Designing a minibinder against a Pseudomonas DUF4365 domain-containing protein

This site on a DUF4365 domain-containing protein from Pseudomonas posed a mixed chemical problem. A helix carrying aromatic side chains lay beside a strand, with charged residues around them. A binder had to bury nonpolar surface while compensating any polar groups that it shut off from water.

Target sequence: MSDVTGARGEFSVGFSMMRDVNGKPLFFVRHLGEKANLLDFMVNLLDGDEQETGEFFMIQVKSTKAAKSTGSIPARFKAAEVSAAHSRKVPVYLVAVDDAPGRNREILFIAIDKNRHAGVSLVPRLHDLNCDVTLESLRDEVRAHHASKLDNFVSKFGVDK

Starting binder: SREEFREAIEEAKERLAEMFKKKRGWEAFAARMVINLLDALLDDDDDDDDDDEVEEFIELLEEYLDEYPELIKELIKIVKNVLKENRRRRRRR

Modelled complex:
């Protein structure tokens, strides 16, 4: 029943992430397909010539039409999925799309970094992928993670509430 | 019939795959997302809201028409054909 809401959410996230920021796109998004795992997208960073650098992160997209206009957005990411995210060597984020009728679509996210141990049921309206500054900060922290060569991912977007 | 609707969706998916098989980047992503929509329509057991869900997706695509007019027009055209076939499937004799 909600598969179309999910498809709308994923489409919205892809369009948002691949937009030009200061004249050039920052990311290239690939859909991973349902049979691979619980993560929806692999997102590669682009260099100044719009070539994939091999630096990437992964996201899960949750979309809802039932969110209230204020407060956090429902988005479930189970504790087992948090544990699975920690076993990866790349950053993982949970994206929550507010697709409620009658208002502009917001695309919010948090990181599933090493400091989060519990599952997620709500995503706060703190970090919006539609914000250019936020998108640049996301690009920069993913780049820094790959440059560090460390397995443990720590994020500016990982505040547990 | 249900089988005719399924055939129309499969034809639309094949057309999308063929039209965009050599595309990379934005066009390939968008075509993949429309294919996912079409698959979602096949998995939905509730036929009553299929038209509304397809119209909602068309409305989403229309938000990007100014930015990517040629791509979005082609995607809308394909999705509208599926809507037409779904309405034909549901028509009474």
């Amino acid at each position: 029943m909600s598969d179309v809401t999910g498809a709308r959410g994923e489409f919205s996230v892809g369009f948002s992430m691949m937009r030009d920021v200061n004249g050039k796109p920052l990311f290239f998004v690939r859909h991973l397909g349902e049979k691979a795992n619980l993560l929806d997208f692999m997102v590669n960073l682009l260099d100044g010539d719009e070539q994939e650098t091999g630096e990437f992160f992964m996201i899960q997209v949750k979309s809802t039409k039932a969110a209230k206009s204020t407060g956090s957005i429902p988005a479930r990411f189970k504790a087992a999925e948090v544990s699975a995210a920690h076993s990866r060597k790349v950053p993982v984020y949970l994206v929550a799309v507010d697709d409620a009728p009658g208002r502009n679509r917001e695309i919010l996210f948090i990181a599933i970094d090493k400091n989060r141990h519990a599952g997620v049921s709500l995503v706060p309206r703190l970090h919006d992928l539609n914000c250019d500054v936020t998108l640049e900060s996301l690009r920069d922290e993913v780049r820094a993670h790959h440059a560090s060569k460390l397995d443990n991912f720590v994020s500016k977007f990982g505040v547990d509430k | 019939s249900r089988e005719e609707f399924r055939e129309a969706i499969e034809e639309a998916k094949e057309r999308l795959a063929e039209m965009f098989k050599k595309k990379r980047g934005w066009e390939a992503f968008a075509a993949r997302m429309v294919i996912n929509l079409l698959d979602a329509l096949l998995d939905d057991d509730d036929d009553d809201d299929d038209d509304d869900e397809v119209e909602e997706f068309i409305e989403l695509l229309e938000e990007y028409l100014d930015e990517y007019p040629e791509l979005i027009k082609e995607l809308i055209k394909i999705v509208k054909n599926v809507l037409k076939e779904n309405r034909r499937r549901r028509r009474r004799r």

All structures and outcomes described here were computed, and no affinity was measured. Each variant was made from, and compared with, the parent sequence, meaning the best design up to that point.

1. W26N gave a large predicted gain. In binder helix 2, tryptophan had rested on target Phe15. Asparagine touched both target Phe15 and Met18, while binder Phe29 and Ala30 also reached Phe15. Removing the bulky indole may have let the helix settle closer. This variant became the parent sequence.

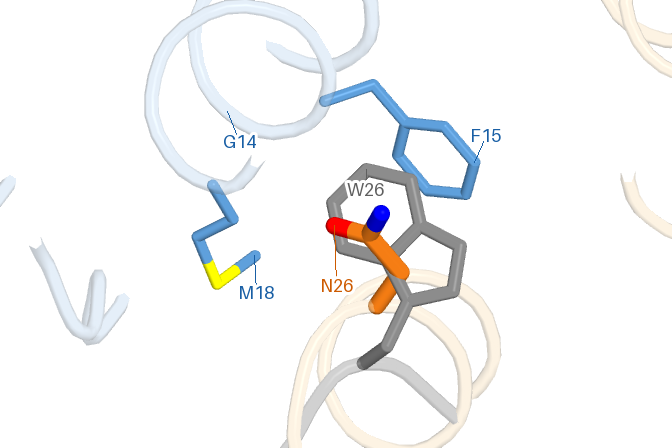
W26N near target Gly14, Phe15 and Met18, with the old side chain gray, the new one orange and target residues blue. In every panel, a dashed line is a polar contact in that particular model; some don't hold up in repeat predictions, and the text doesn't count them.

2. With F29V, predicted affinity fell sharply. Phenylalanine had spanned target Phe11, Gly14, Phe15, Met18, Val29 and Phe41, whereas valine only grazed target Val29, and the binder shifted. The short side chain apparently surrendered that packing with little in return.

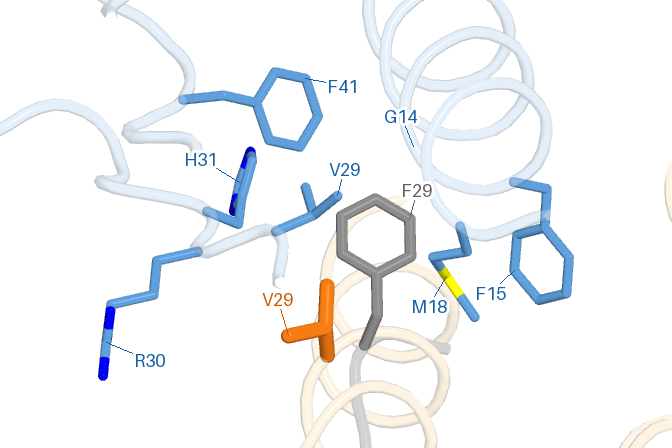
F29V among target Phe15, Met18, Val29 and Phe41.

3. Together, A30N, R32I and F57W were predicted to be strongly deleterious. In the parent, binder Ala30 lay against target Phe11 and Phe15, binder Arg32 brushed target His31, and binder Phe57 met target Ala7, Arg8 and Phe11. The variant could not be placed reliably. Crowding was plausible, but no single mutation could be blamed.

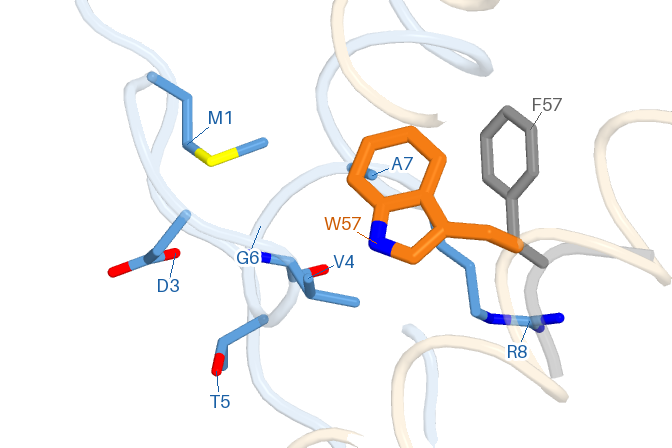
F57W, overlaid on the parent's pose, near target Val4, Ala7 and Arg8.

4. The combination of F29N, N36T and F57L was predicted to be neutral. In a shifted pose, binder Asn29 traded aromatic packing for a hydrogen bond to the backbone of target Val29, and binder Asn26 also bonded to that strand. Binder Thr36 touched target His31 in place of a hydrogen bond, while binder Leu57 made no lasting contact. The new backbone bonds may have offset the lost packing.

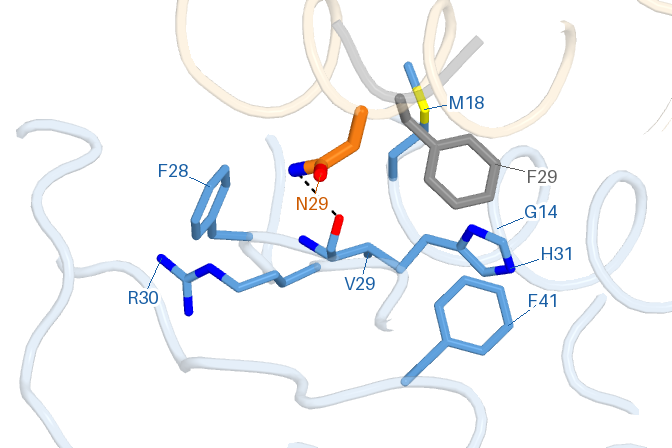
F29N beside target Phe28, Val29, Arg30 and His31.

5. A variant carrying D50T, L61E and E63F scored far below the parent, and its placement was uncertain. Binder Asp50 had hardly reached target Val4, but binder Leu61 had covered target Phe11, and binder Glu63 had paired with target Arg105. Putting a carboxylate against a nonpolar ring or removing the salt bridge could have been costly, though neither was tested alone.

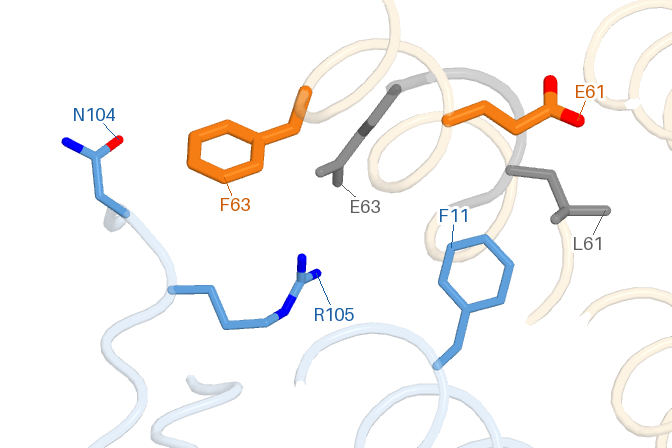
L61E and E63F with target Phe11, Asn104 and Arg105.

6. F57L alone was predicted to be tolerated, with no clear gain or loss. Leucine gave up the ring's contacts with target Ala7, Arg8 and Phe11. As the binder moved, its Asn26 bonded to the backbone of target Val29 and its Met33 reached target Phe41, perhaps in compensation. The parent was kept.

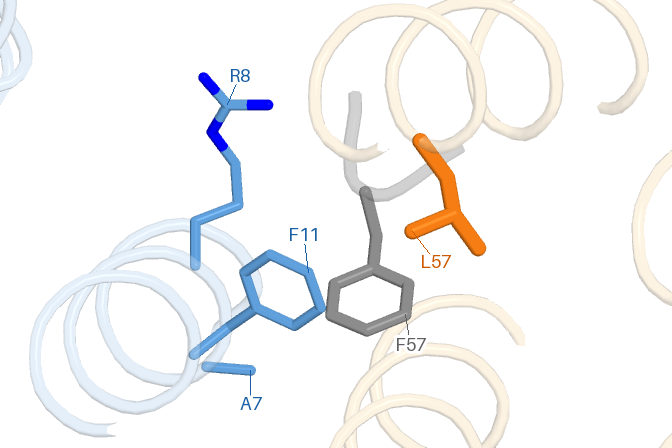
F57L facing target Ala7, Arg8 and Phe11.

7. E56V brought a large predicted loss, leaving no dependable model of the complex. The glutamate had formed a salt bridge with target Lys65 and a backbone hydrogen bond to target Arg8. Valine lacks the charge and is less suited to a helix, and either property might have mattered.

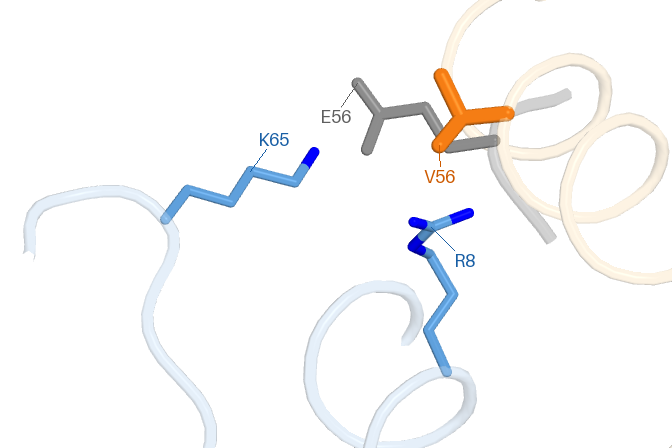
E56V with target Arg8 and Lys65.

8. F29W scored about level with the parent and was not retained. Tryptophan covered much the same patch as phenylalanine, adding target His31 and exchanging packing against target Phe11 for a hydrogen bond to its backbone. There seemed to be room for a larger ring, but no net reward.

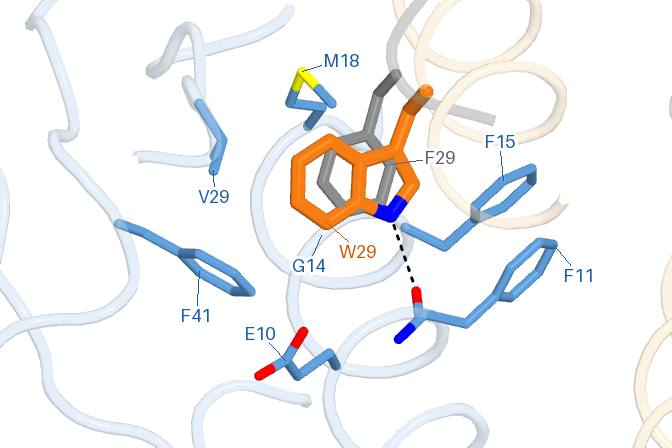
F29W among target Phe11, Phe15, Met18 and Phe41.

9. A12G, E53Y and F57L were jointly predicted to be very damaging. Binder position 12 had no stable target contact before or after. Binder Tyr53 lost the glutamate's contact with target Val4 and only skimmed target Met1, binder Leu57 was disengaged, and the pose changed. Since F57L alone had been neutral, suspicion fell on the tyrosine, the helix-weakening glycine, or the combination.

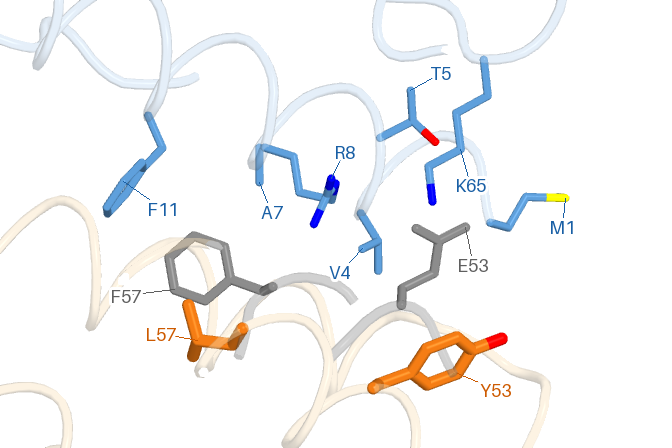
F57L and E53Y near target Met1, Val4, Arg8 and Phe11.

10. Predicted affinity rose with F29Q. Glutamine left the nonpolar patch, lay along target Phe28 and Arg30, and hydrogen-bonded to the backbone of target His31. The binder repositioned, and its Asn26 bonded to the backbone of target Phe27 and Val29. Amides both donate and accept hydrogen bonds, which probably suited this strand and offered an alternative to packing that valine had lacked. F29Q joined W26N in the parent sequence.

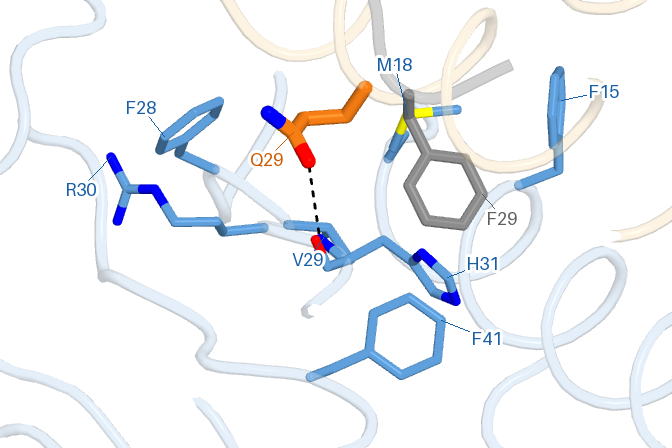
F29Q alongside target Phe28, Val29, Arg30 and His31.

11. L60R was predicted to be highly deleterious. In binder helix 3, leucine had nestled against target Arg8 and Phe11. Arginine kept the Phe11 contact and bonded to target Ser12, but brought positive charge close to target Arg105. Repulsion may have contributed, as may the loss of binder Asn36's contacts with target Glu10 and His31.

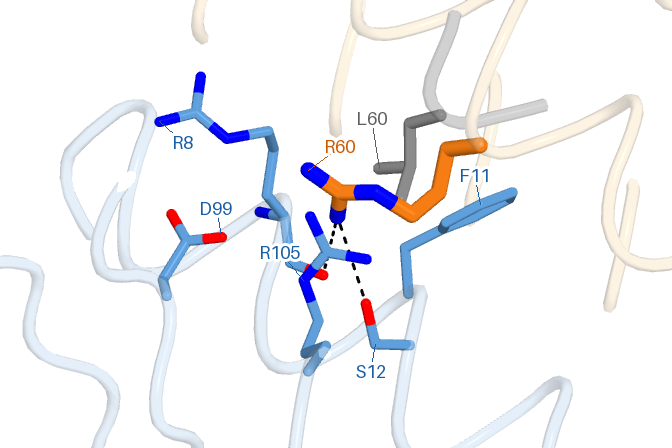
L60R near target Arg8, Phe11, Ser12 and Arg105.

12. Combining A30E, F57A and Y68E caused a steep predicted loss, and no trustworthy pose emerged. Binder Ala30 and Tyr68 had both touched target Phe15, and binder Phe57 had touched target Phe11. Adding carboxylates and removing rings probably suited this aromatic surface poorly, although the individual effects were unresolved.

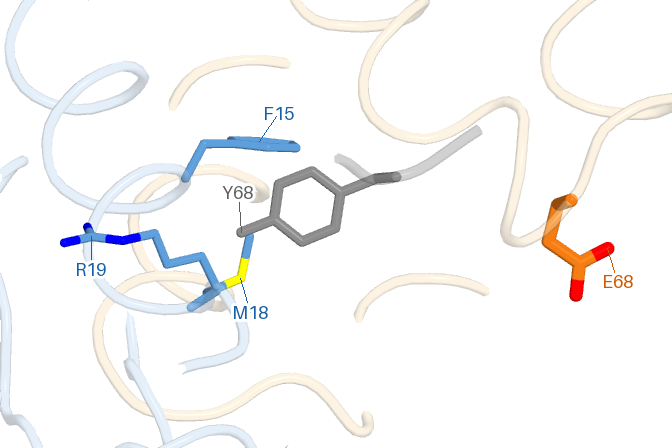
Y68E, overlaid on the parent's pose, with target Phe15, Met18 and Arg19.

13. L60Y scored far below the parent. Tyrosine lost leucine's packing against target Arg8, but touched target Phe11, Ser12 and Arg105 and bonded to the Ser12 backbone. Elsewhere, binder Tyr68 lost its hydrogen bonds to the target. Taken with L60R, this suggested that larger, more polar side chains here made local contacts at the expense of distant ones.

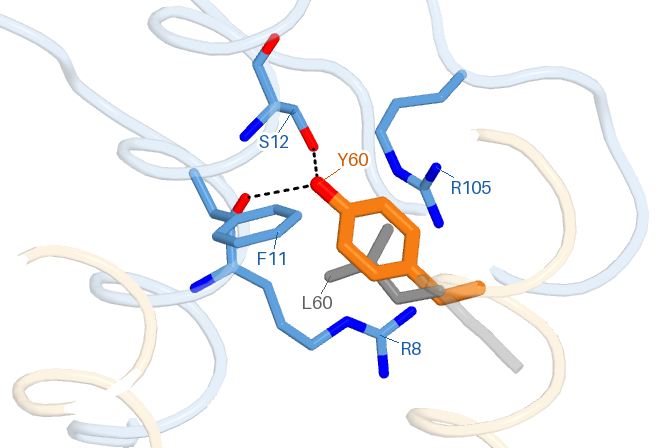
L60Y beside target Arg8, Phe11, Ser12 and Arg105.

14. After Y68V, predicted affinity fell substantially. From a binder loop, tyrosine had lain across target Phe15, Met18 and Arg19 and hydrogen-bonded to the backbone of Phe15 and Arg19. Valine retained only the Phe15 packing, presumably because it lacked both the reach and the hydroxyl.

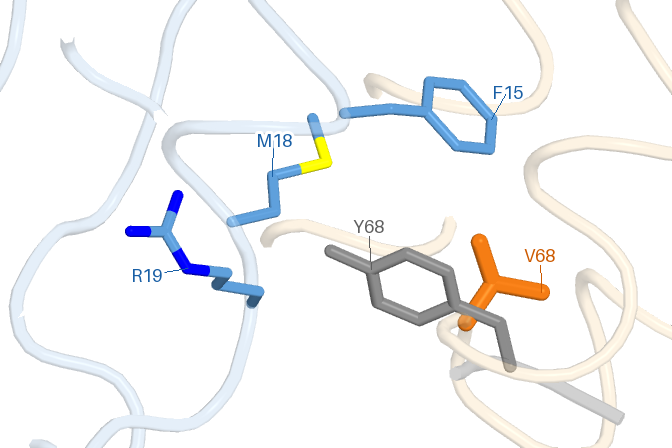
Y68V near target Phe15, Met18 and Arg19.

15. L41V was predicted to be neutral. Shortening this side chain in binder helix 2 loosened its contact with target Val4, which apparently contributed little. Leucine stayed in the parent.

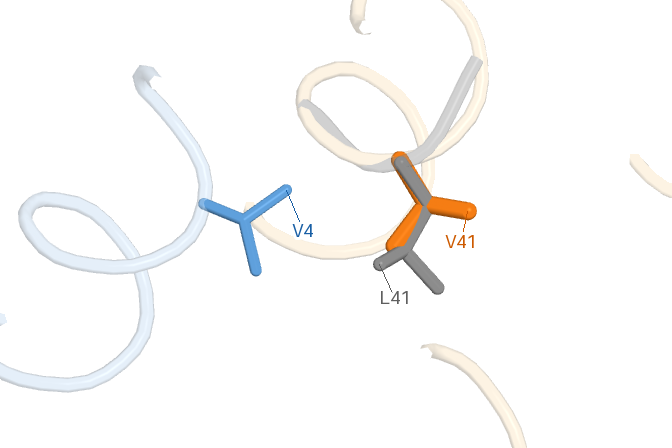
L41V next to target Val4.

16. M33L, L37Y and D43K together were predicted to be advantageous. Binder Leu33 kept methionine's contacts with target Phe11, Gly14, Phe15, His31 and Phe41, though not Met18. Binder Tyr37 still met target Ala7 and Arg8 and extended to target Val4, which binder Leu41 released. Where aspartate had made no stable contact, binder Lys43 formed a salt bridge with target Glu34. Wider coverage and charge pairing were both plausible causes, but neither was isolated. All three mutations were carried forward.

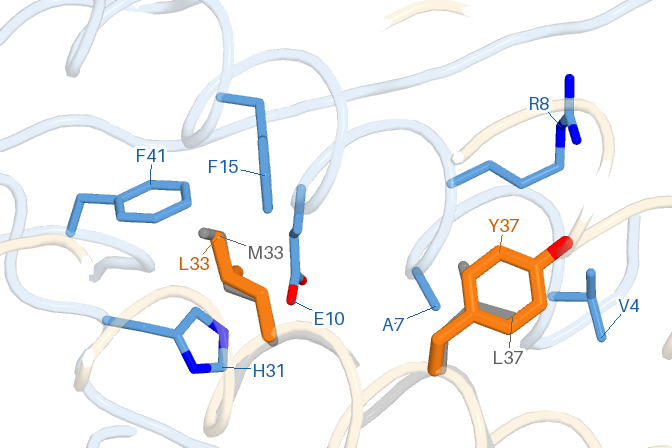
M33L and L37Y with target Val4, Ala7, Arg8, Phe15, His31 and Phe41.

17. E53N left predicted affinity essentially unchanged and was not adopted. Neither side chain engaged the target steadily, which probably explained the indifference, although binder Asp44 lost contact with target Val4.

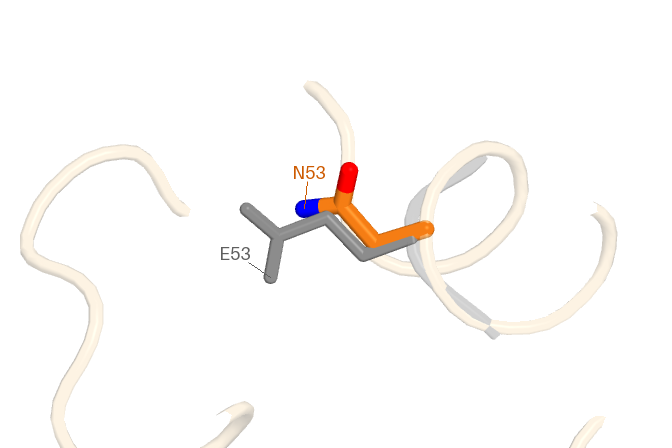
E53N on the binder, with no target residue near enough to draw.

The best design overall was variant 16, carrying W26N, F29Q, M33L, L37Y and D43K. It scored far above the starting binder, and its interface was predicted with confidence.

Final binder: SREEFREAIEEAKERLAEMFKKKRGNEAQAARLVINYLDALLKDDDDDDDDDEVEEFIELLEEYLDEYPELIKELIKIVKNVLKENRRRRRRR

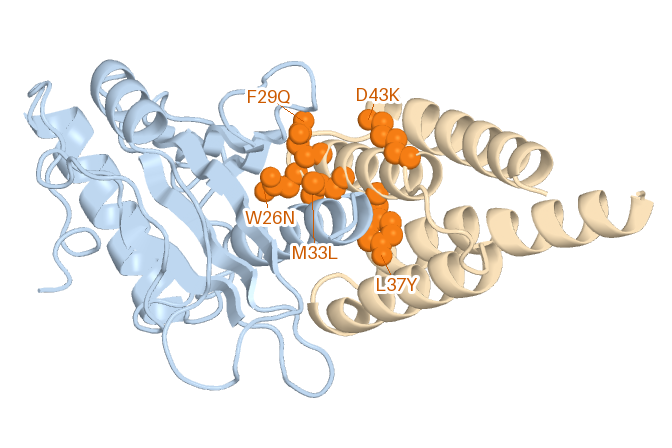
The final complex, with the target pale blue, the binder pale orange and side chains that differ from the start as orange spheres.

The predictions favored a binder that paired amides with the target's strand and covered its helix with largely nonpolar side chains. Binder Asn26 and Gln29, each beneficial as a single mutation, bonded to the backbone of target Phe27, Val29 and His31. Binder Ala30, Leu33, Phe57, Leu60, Leu61 and Tyr64 surrounded target Phe11 and Phe15, while binder Tyr68 combined packing with hydrogen bonds to the target backbone. At the margins, the models placed binder Tyr37 against target Val4, Ala7 and Arg8, and paired binder Lys43 and Glu63 with target Glu34 and Arg105, respectively, although these were tested only in combinations.

On the binder, the predictions argued against valine at positions 29, 56 and 68, against arginine or tyrosine in place of Leu60 and, less directly, against acidic side chains facing the target's Phe11 and Phe15.